The surface this binder covers lies mainly on two helices of a Halobacterial output domain-containing protein, where small alanine and threonine side chains are bordered by charged residues and loops. The binder, a 79-residue miniprotein, lays its strands across that patch.

Target sequence: MEADPDIVGNEFAESLEAACRTTVGDSLRSITYFTPESFAQVYLRSDLDSDADLAGFVEHETDGFRAKRAYRGSELGDYAFTIRAFENGYLTRVTVDGHGVFVTTDGLTMRRSEDVASALQTVLSEREVPQRA

Starting binder: DELKDYNFEIVKTGDTFTLLAERQKYGDPRWYRAEVTIDGKEYYAAVDTKNNVFSLFDIETKKLYLFKIDKDGKLTLLN

Predicted complex (target, then binder):
Amino acid sequence: MEADPDIVGNEFAESLEAACRTTVGDSLRSITYFTPESFAQVYLRSDLDSDADLAGFVEHETDGFRAKRAYRGSELGDYAFTIRAFENGYLTRVTVDGHGVFVTTDGLTMRRSEDVASALQTVLSEREVPQRA
Amino acid sequence: DELKDYNFEIVKTGDTFTLLAERQKYGDPRWYRAEVTIDGKEYYAAVDTKNNVFSLFDIETKKLYLFKIDKDGKLTLLN
Repeated sequence: MEADPDIVGNEFAESLEAACRTTVGDSLRSITYFTPESFAQVYLRSDLDSDADLAGFVEHETDGFRAKRAYRGSELGDYAFTIRAFENGYLTRVTVDGHGVFVTTDGLTMRRSEDVASALQTVLSEREVPQRA
Repeated sequence: DELKDYNFEIVKTGDTFTLLAERQKYGDPRWYRAEVTIDGKEYYAAVDTKNNVFSLFDIETKKLYLFKIDKDGKLTLLN
């Protein structure tokens, strides 16, 4: 997994930020976009250290592509999104057809996690995954 | 694509656009956010004054709508 800020163009970054800012406001800590091969941190809140909410998360969160496929057709319906709770905050991960985003927040309610996940699904569904020529 | 009969307003101040709403603390000081009602439905709304993006999130359906704000203040749906 390799950092590649070029996988997120300006308009895509604007849309990801808008989805998160609209739904969770100032609770938003960070936004990281990823594919199976690459990632880019789109937003990091100004009060956090420059590498906060990134190290170690990105390798684990790409496993979300496997989890979505593994749960297809379950008794609970299709896989929707993942929430992880930490001592200092929460991580919400959404994947759509070969790319995804994880978002970290200071606080989270189930409603707000559903809101941000749904907003991110909209943005991810409207964009093609970056591919090599 | 007119946003009539709603309880919010996008305001142009110089070359920037703001929502008549609460200015956010983070995301550098370019963001404004509010809960708004349009035709009896509730939304979260936000304006990115740096990139001139206005967003509406329908709280009931969880549908996100994104708009670009042009220099005349007109909204064009992006999605």

Every structure and outcome here is computed, with effects on binding inferred from modelled complexes rather than measured. Each design alters the parent sequence, the best binder so far. Changed residues always belong to the binder, and the residues they touch belong to the target.

## Design 1: positions 24 and 79

Binder Gln24 hydrogen-bonds to the backbone of target Asp26, and Asn79 rests against Glu126. Do tyrosine in place of Gln24 and lysine in place of Asn79 weaken the interaction?

Yes, predicted binding weakens, so the parent sequence stays. Lys79 still touches Glu126, but Tyr24 finds no lasting partner. The lost hydrogen bond may contribute.

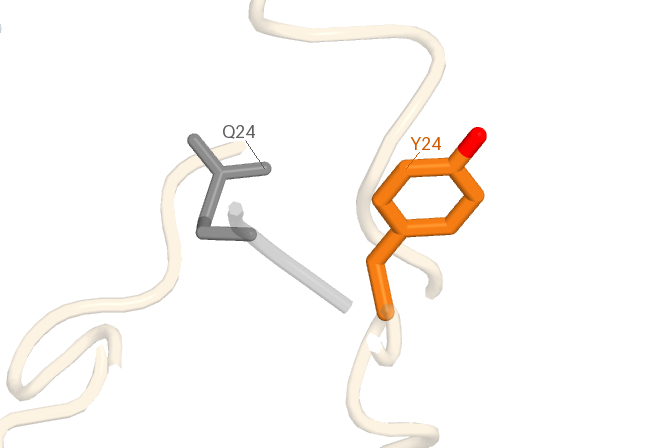
Tyrosine (orange) replaces Gln24 (gray), with the old binder overlaid on the new pose and no target residue (blue elsewhere) near enough to draw. Throughout, dashed lines are the polar contacts of just the one model drawn; some don't hold up in repeat predictions, and the text doesn't count them.

## Design 2: positions 31 and 57

Trp31 lies against target Glu17, Ala18 and Arg21, while Phe57 covers Thr23, Asp115 and Ala119. How would the binder fare with aspartate in place of Trp31 and tryptophan in place of Phe57?

Likely far worse than the parent sequence. No reliable complex emerges. Aspartate may be repelled by Glu17, and tryptophan may crowd the helices.

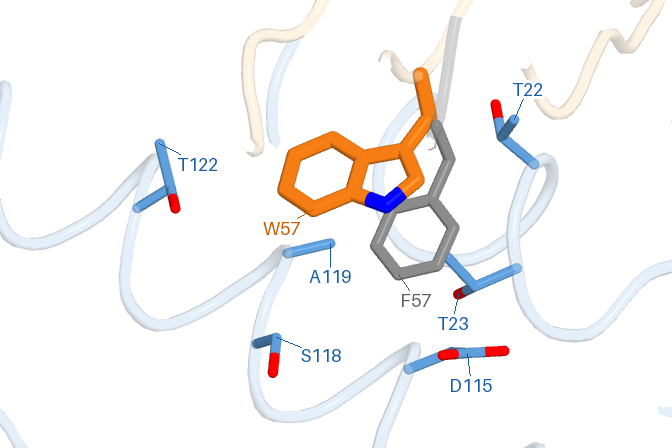
Tryptophan replaces Phe57 near target Thr23, Asp115 and Ala119.

## Design 3: positions 30 and 55

Arg30 forms a salt bridge with target Glu17, and Ser55 hydrogen-bonds to Thr22. What should we expect from tyrosine in place of Arg30 and aspartate in place of Ser55?

Binding is expected to diminish. The binder's placement becomes uncertain, perhaps because a charge is costly to bury where a small hydroxyl fits.

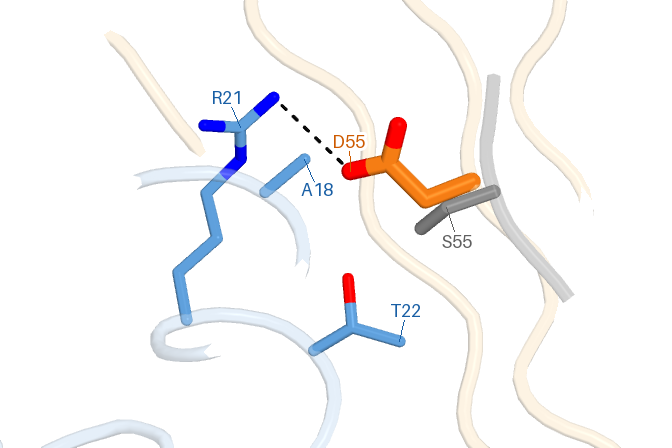
Aspartate replaces Ser55 beside target Ala18, Arg21 and Thr22.

## Design 4: positions 45 and 62

Ala45 grazes target Thr22, while Lys62 pairs with Asp115 and contacts Ser118. Do asparagine in place of Ala45 and leucine in place of Lys62 weaken binding?

Yes, greatly, in the prediction. There is no dependable pose to inspect, but leucine cannot keep the salt bridge, and asparagine may disturb its strand.

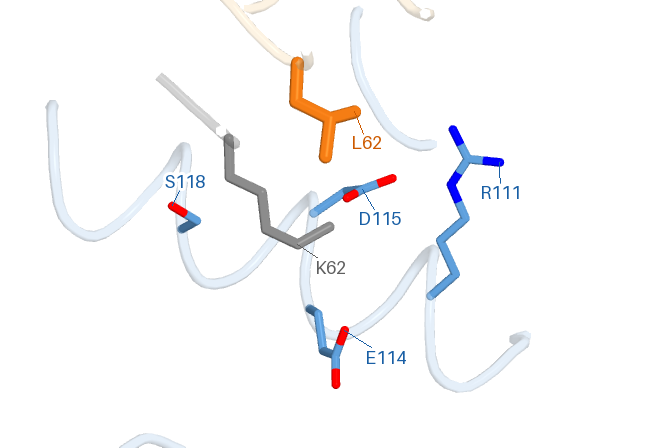
Leucine replaces Lys62, overlaid on the earlier pose near target Asp115 and Ser118.

## Design 5: positions 24 and 57

Gln24 meets target Asp26, and Phe57 spans both helices. Were the binder to carry lysine in place of Gln24 and leucine in place of Phe57, how would it compare?

Likely far worse. Its position is unresolved. Leucine is hydrophobic too, but may not fill the space a flat ring occupies.

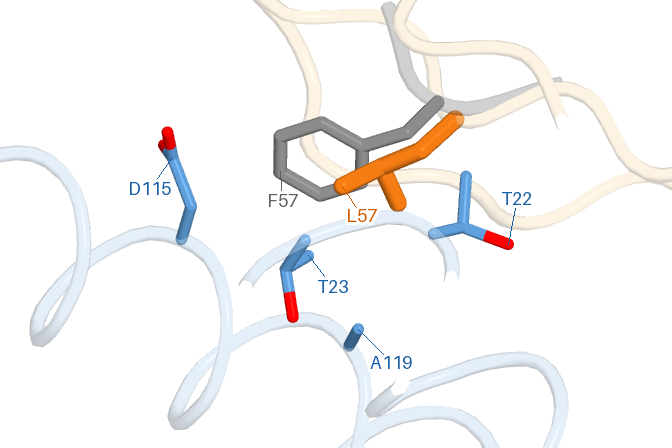
Leucine replaces Phe57 among target Thr22, Thr23, Asp115 and Ala119.

## Design 6: positions 25 and 31

The backbone of Lys25 hydrogen-bonds to target Asp26, and Trp31 covers Glu17, Ala18 and Arg21. What is the expected effect of glutamine in place of Lys25 and phenylalanine in place of Trp31?

Predicted binding falls. Gln25 loses steady contact, and Phe31 touches only Arg21, suggesting that the smaller ring covers too little helix.

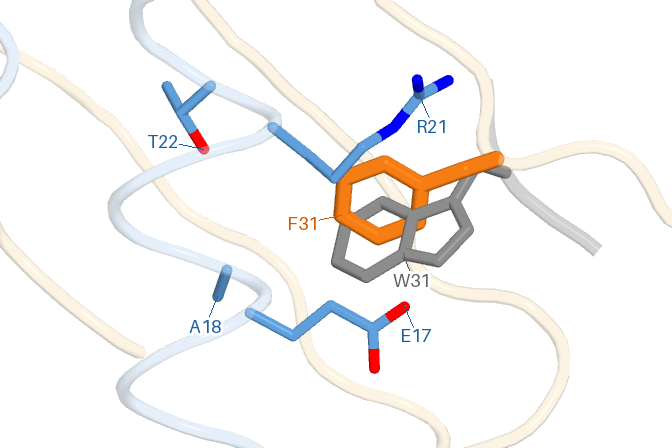
Phenylalanine replaces Trp31 near target Glu17, Ala18 and Arg21.

## Design 7: positions 51 and 55

Asn51 touches target Glu14, and Ser55 bonds to Thr22. Do tyrosine in place of Asn51 and asparagine in place of Ser55 loosen the complex?

Yes, modelled binding is much weaker. No trustworthy arrangement appears. Asparagine can hydrogen-bond, but may be too large for serine's spot.

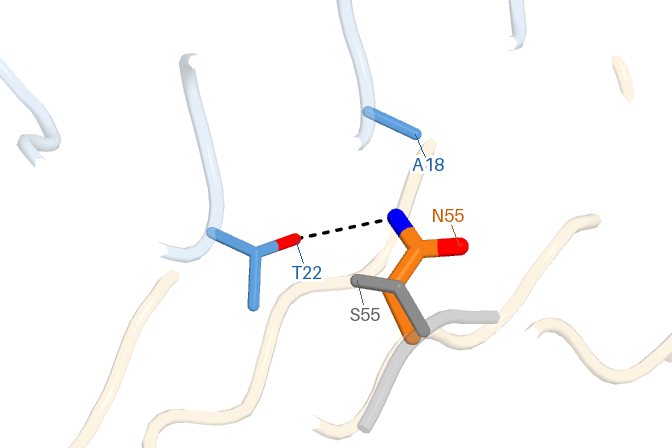
Asparagine replaces Ser55 beside target Ala18 and Thr22.

## Design 8: positions 55 and 57

Ser55 and Phe57 share a strand over target Thr22 and Thr23. How would the binder do with asparagine in place of Ser55 and arginine in place of Phe57?

Likely far worse than the parent sequence. New contacts cannot be assigned, though extra bulk and a buried charge plausibly disrupt the interface's centre.

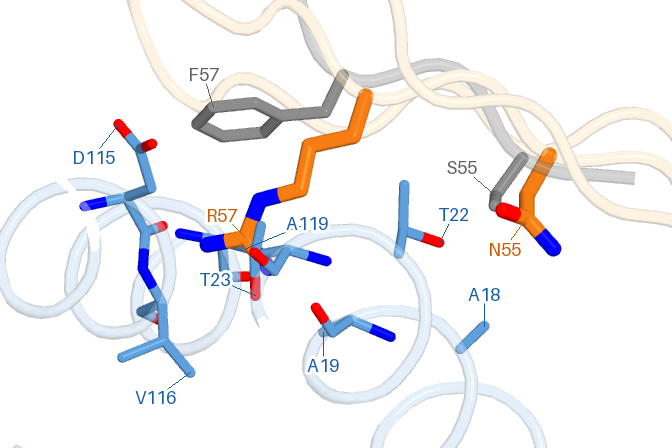
Asparagine and arginine replace Ser55 and Phe57, overlaid on the earlier pose near target Thr22, Thr23 and Asp115.

## Design 9: positions 44 and 59

Tyr44 leans on target Thr22, while Ile59 only brushes Arg111. In short, what should aspartate in place of Tyr44 and alanine in place of Ile59 do?

They are expected to diminish binding sharply. No clear docking results. Both remove hydrophobic bulk, which may support the interface or the binder's fold.

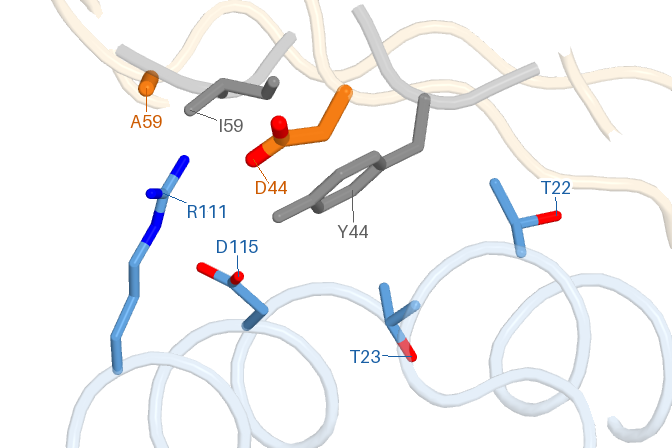
Aspartate and alanine replace Tyr44 and Ile59, overlaid on the earlier pose near target Thr22 and Arg111.

## Design 10: positions 26 and 31

Binder Tyr26 rests on target Asp26 and Arg45, and Trp31 on the helix around Ala18. Do glutamate in place of Tyr26 and tyrosine in place of Trp31 weaken the interaction?

Yes, it is predicted to weaken. The geometry is doubtful, but glutamate may repel Asp26, and tyrosine offers less surface than tryptophan.

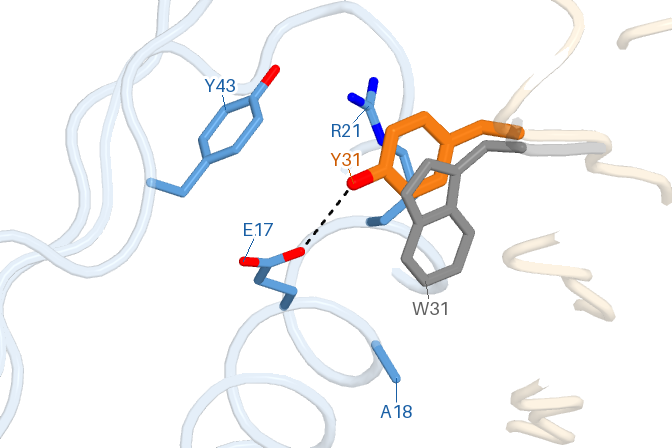
Tyrosine replaces Trp31 near target Glu17, Ala18, Arg21 and Tyr43.

## Design 11: positions 57 and 59

Phe57 contacts target Thr23, Asp115 and Ala119, and Ile59 skims Arg111. With arginine in place of Phe57 and glutamine in place of Ile59, how would the binder fare?

Likely far worse. No convincing complex forms. Arginine could in principle pair with Asp115, but that may not repay the lost ring.

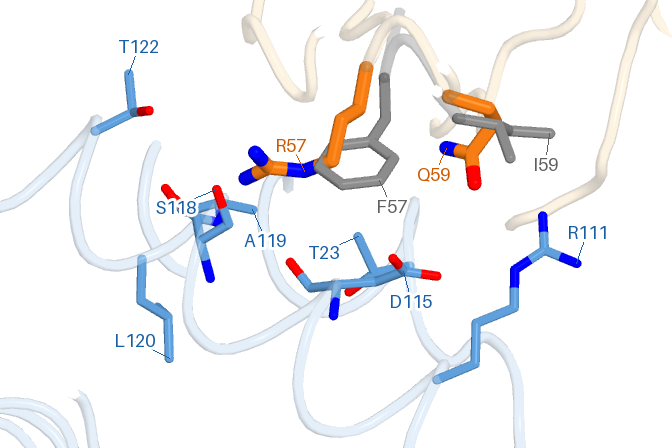
Arginine and glutamine replace Phe57 and Ile59, overlaid on the earlier pose near target Arg111, Asp115 and Ala119.

## Design 12: positions 26 and 57

Binder Tyr26 meets target Asp26 and Arg45, while Phe57 bridges the helices. What do you expect from alanine in place of Tyr26 and methionine in place of Phe57?

Computed binding drops steeply, and the starting binder remains the parent sequence. The pose is unreliable. Both changes remove rings, probably reducing packing.

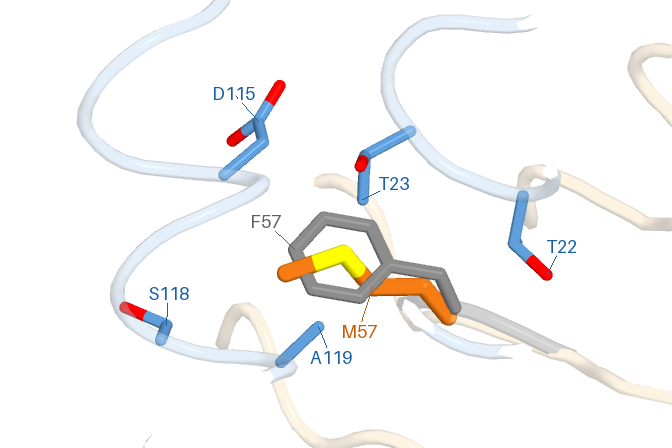
Methionine replaces Phe57 near target Thr23, Asp115 and Ala119.

## Design 13: positions 12 and 26

Lys12 has no stable target contact, while binder Tyr26 touches Asp26 and Arg45. Do glutamate in place of Lys12 and leucine in place of Tyr26 weaken the interaction?

No, the predicted interaction tightens greatly, and both changes enter the parent sequence. Leu26 sits against target Asp26 and hydrogen-bonds to it through its own backbone. Binder Asn79 gains a hydrogen bond to target Glu126, though binder Arg33 loses one to Thr23. The loop may settle better with leucine. Glu12 has no steady partner, so contacts cannot explain any contribution it makes.

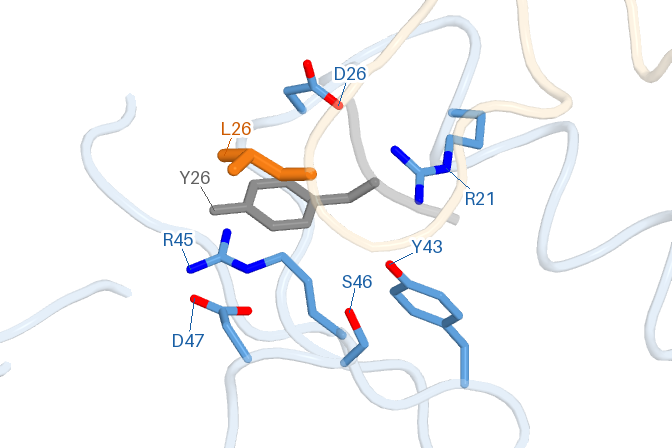
Leucine replaces Tyr26 near target Arg21, Asp26 and Arg45.

## Design 14: positions 1 and 27

Asp1 makes no lasting contact, and Gly27 just reaches target Tyr43, Arg45 and Ser46. How would serine in place of Asp1 and alanine in place of Gly27 fare?

Likely far worse than the new parent sequence, so neither is kept. The Ala27 backbone bonds to target Asp26, but binder Gln24 and Lys25 lose their hydrogen bonds there. Glycine may permit a loop shape that alanine resists.

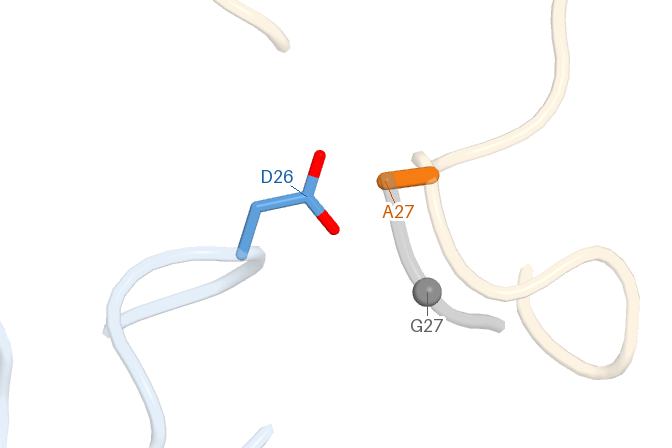
Alanine replaces Gly27 near target Asp26, with the old binder overlaid on the new pose.

## Design 15: positions 26 and 30

Binder Leu26 holds target Asp26, and Arg30 pairs with Glu17. What is the expected effect of tryptophan in place of Leu26 and histidine in place of Arg30?

They are expected to enhance binding, and both are carried forward. Trp26 makes backbone hydrogen bonds to target Arg21 and Asp26 and lies against Asp26, Arg45 and Asp47. Binder Arg33 regains its bond to Thr23. The broader coverage may outweigh losing the Arg30 salt bridge and the hydrogen bond from binder Gln24.

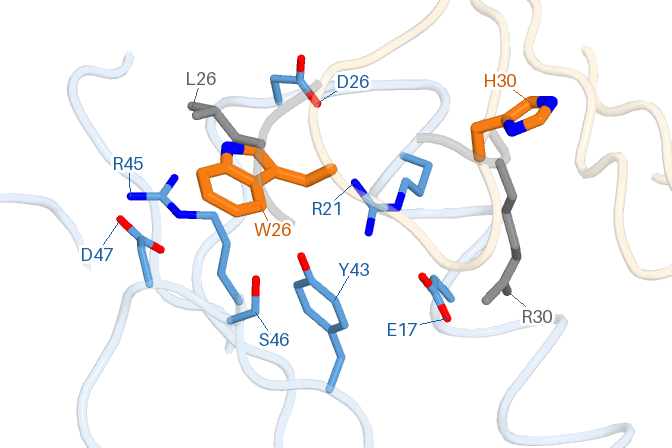
Tryptophan and histidine replace Leu26 and Arg30 near target Glu17, Arg21, Asp26 and Arg45.

## Design 16: positions 26 and 64

Trp26 spans the target's loops, and Leu64 touches Ala19, Ala119 and Thr122. Do leucine in place of Trp26 and valine in place of Leu64 weaken binding?

Yes, the predicted loss is large, and both are dropped. Leu26 gives up target Arg21 and Asp47, and Val64 no longer reaches Ala19. New hydrogen bonds from the binder's loop apparently cannot compensate for the smaller side chains.

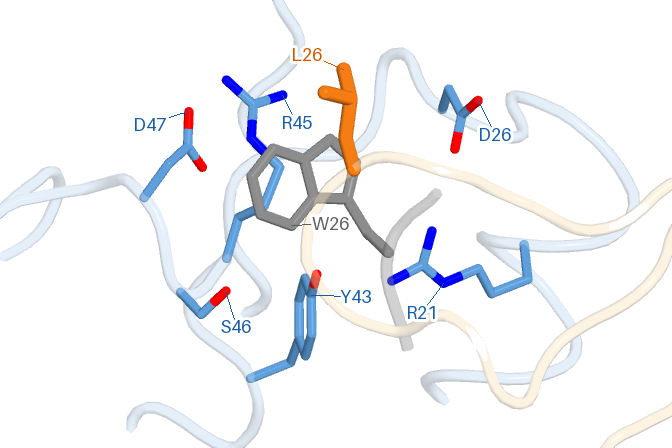
Leucine replaces Trp26 near target Arg21, Asp26, Arg45 and Asp47.

## Design 17: positions 51 and 56

Asn51 now hydrogen-bonds to target Glu14, and Leu56 has no regular partner. Were the binder to carry glutamate in place of Asn51 and lysine in place of Leu56, how would it compare?

Likely on par with the parent sequence, which is retained. Glu51 touches Glu14 without the hydrogen bond, and Lys56 grazes Thr22. This edge of the interface seems tolerant.

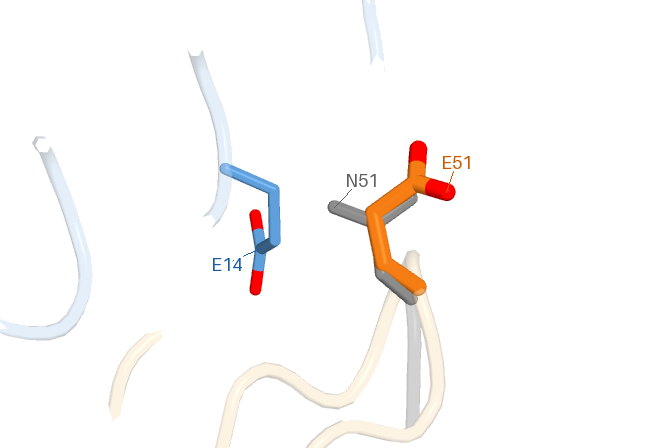
Glutamate replaces Asn51 beside target Glu14.

## Design 18: positions 12 and 26

Glu12 lacks a steady contact, while Trp26 engages target Arg21, Asp26, Arg45 and Asp47. What should lysine in place of Glu12 and tyrosine in place of Trp26 do?

They are expected to diminish binding greatly, so the parent sequence stands. Tyr26 touches Asp26 and Arg45 but loses Asp47 and the backbone hydrogen bonds. That may explain the decline, although the charge reversal at position 12 could also matter.

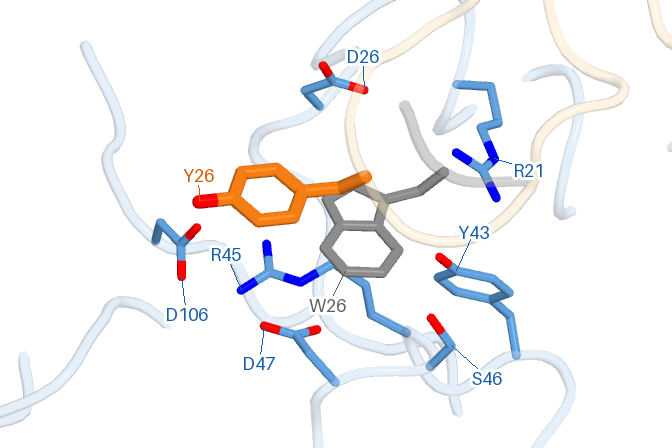
Tyrosine replaces Trp26 near target Arg21, Asp26, Arg45 and Asp47.

## What the target wants

The best binder is design 15, predicted to bind far better than the start. It carries glutamate in place of Lys12, tryptophan in place of Tyr26 and histidine in place of Arg30.

Final sequence: DELKDYNFEIVETGDTFTLLAERQKWGDPHWYRAEVTIDGKEYYAAVDTKNNVFSLFDIETKKLYLFKIDKDGKLTLLN

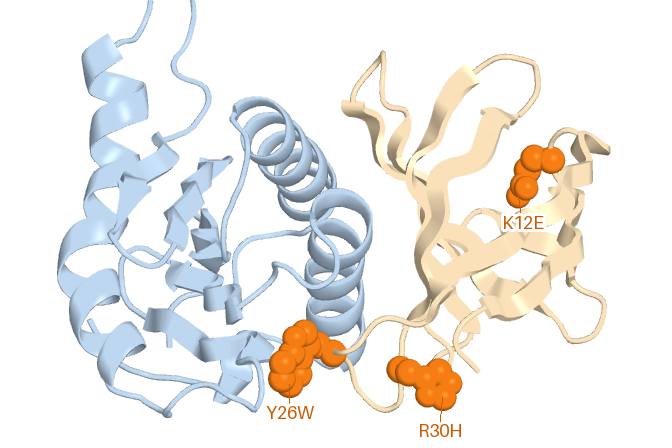
The final complex shows the target in pale blue, the binder in pale orange and the changed side chains as orange spheres.

Because the changes come in pairs, individual preferences are inferences. Over the target's helices, the predictions favor a binder with aromatic Trp31, Tyr44 and Phe57, hydrophobic Leu64, and small Ser55 bonding to target Thr22. Around these, binder Arg33 bonds to the target's backbone, Lys62 pairs with Asp115, and Asn79 bonds to Glu126.

At the target's loops, they favor binder Trp26 beside flexible Gly27, with the loop backbone bonded to target Asp26. Binder Glu12 is worth keeping, though its role is unexplained. The predictions argue against replacing Phe57, enlarging Ser55, shrinking Trp31 or Leu64, or putting acidic side chains at binder positions 26, 31, 44 and 55.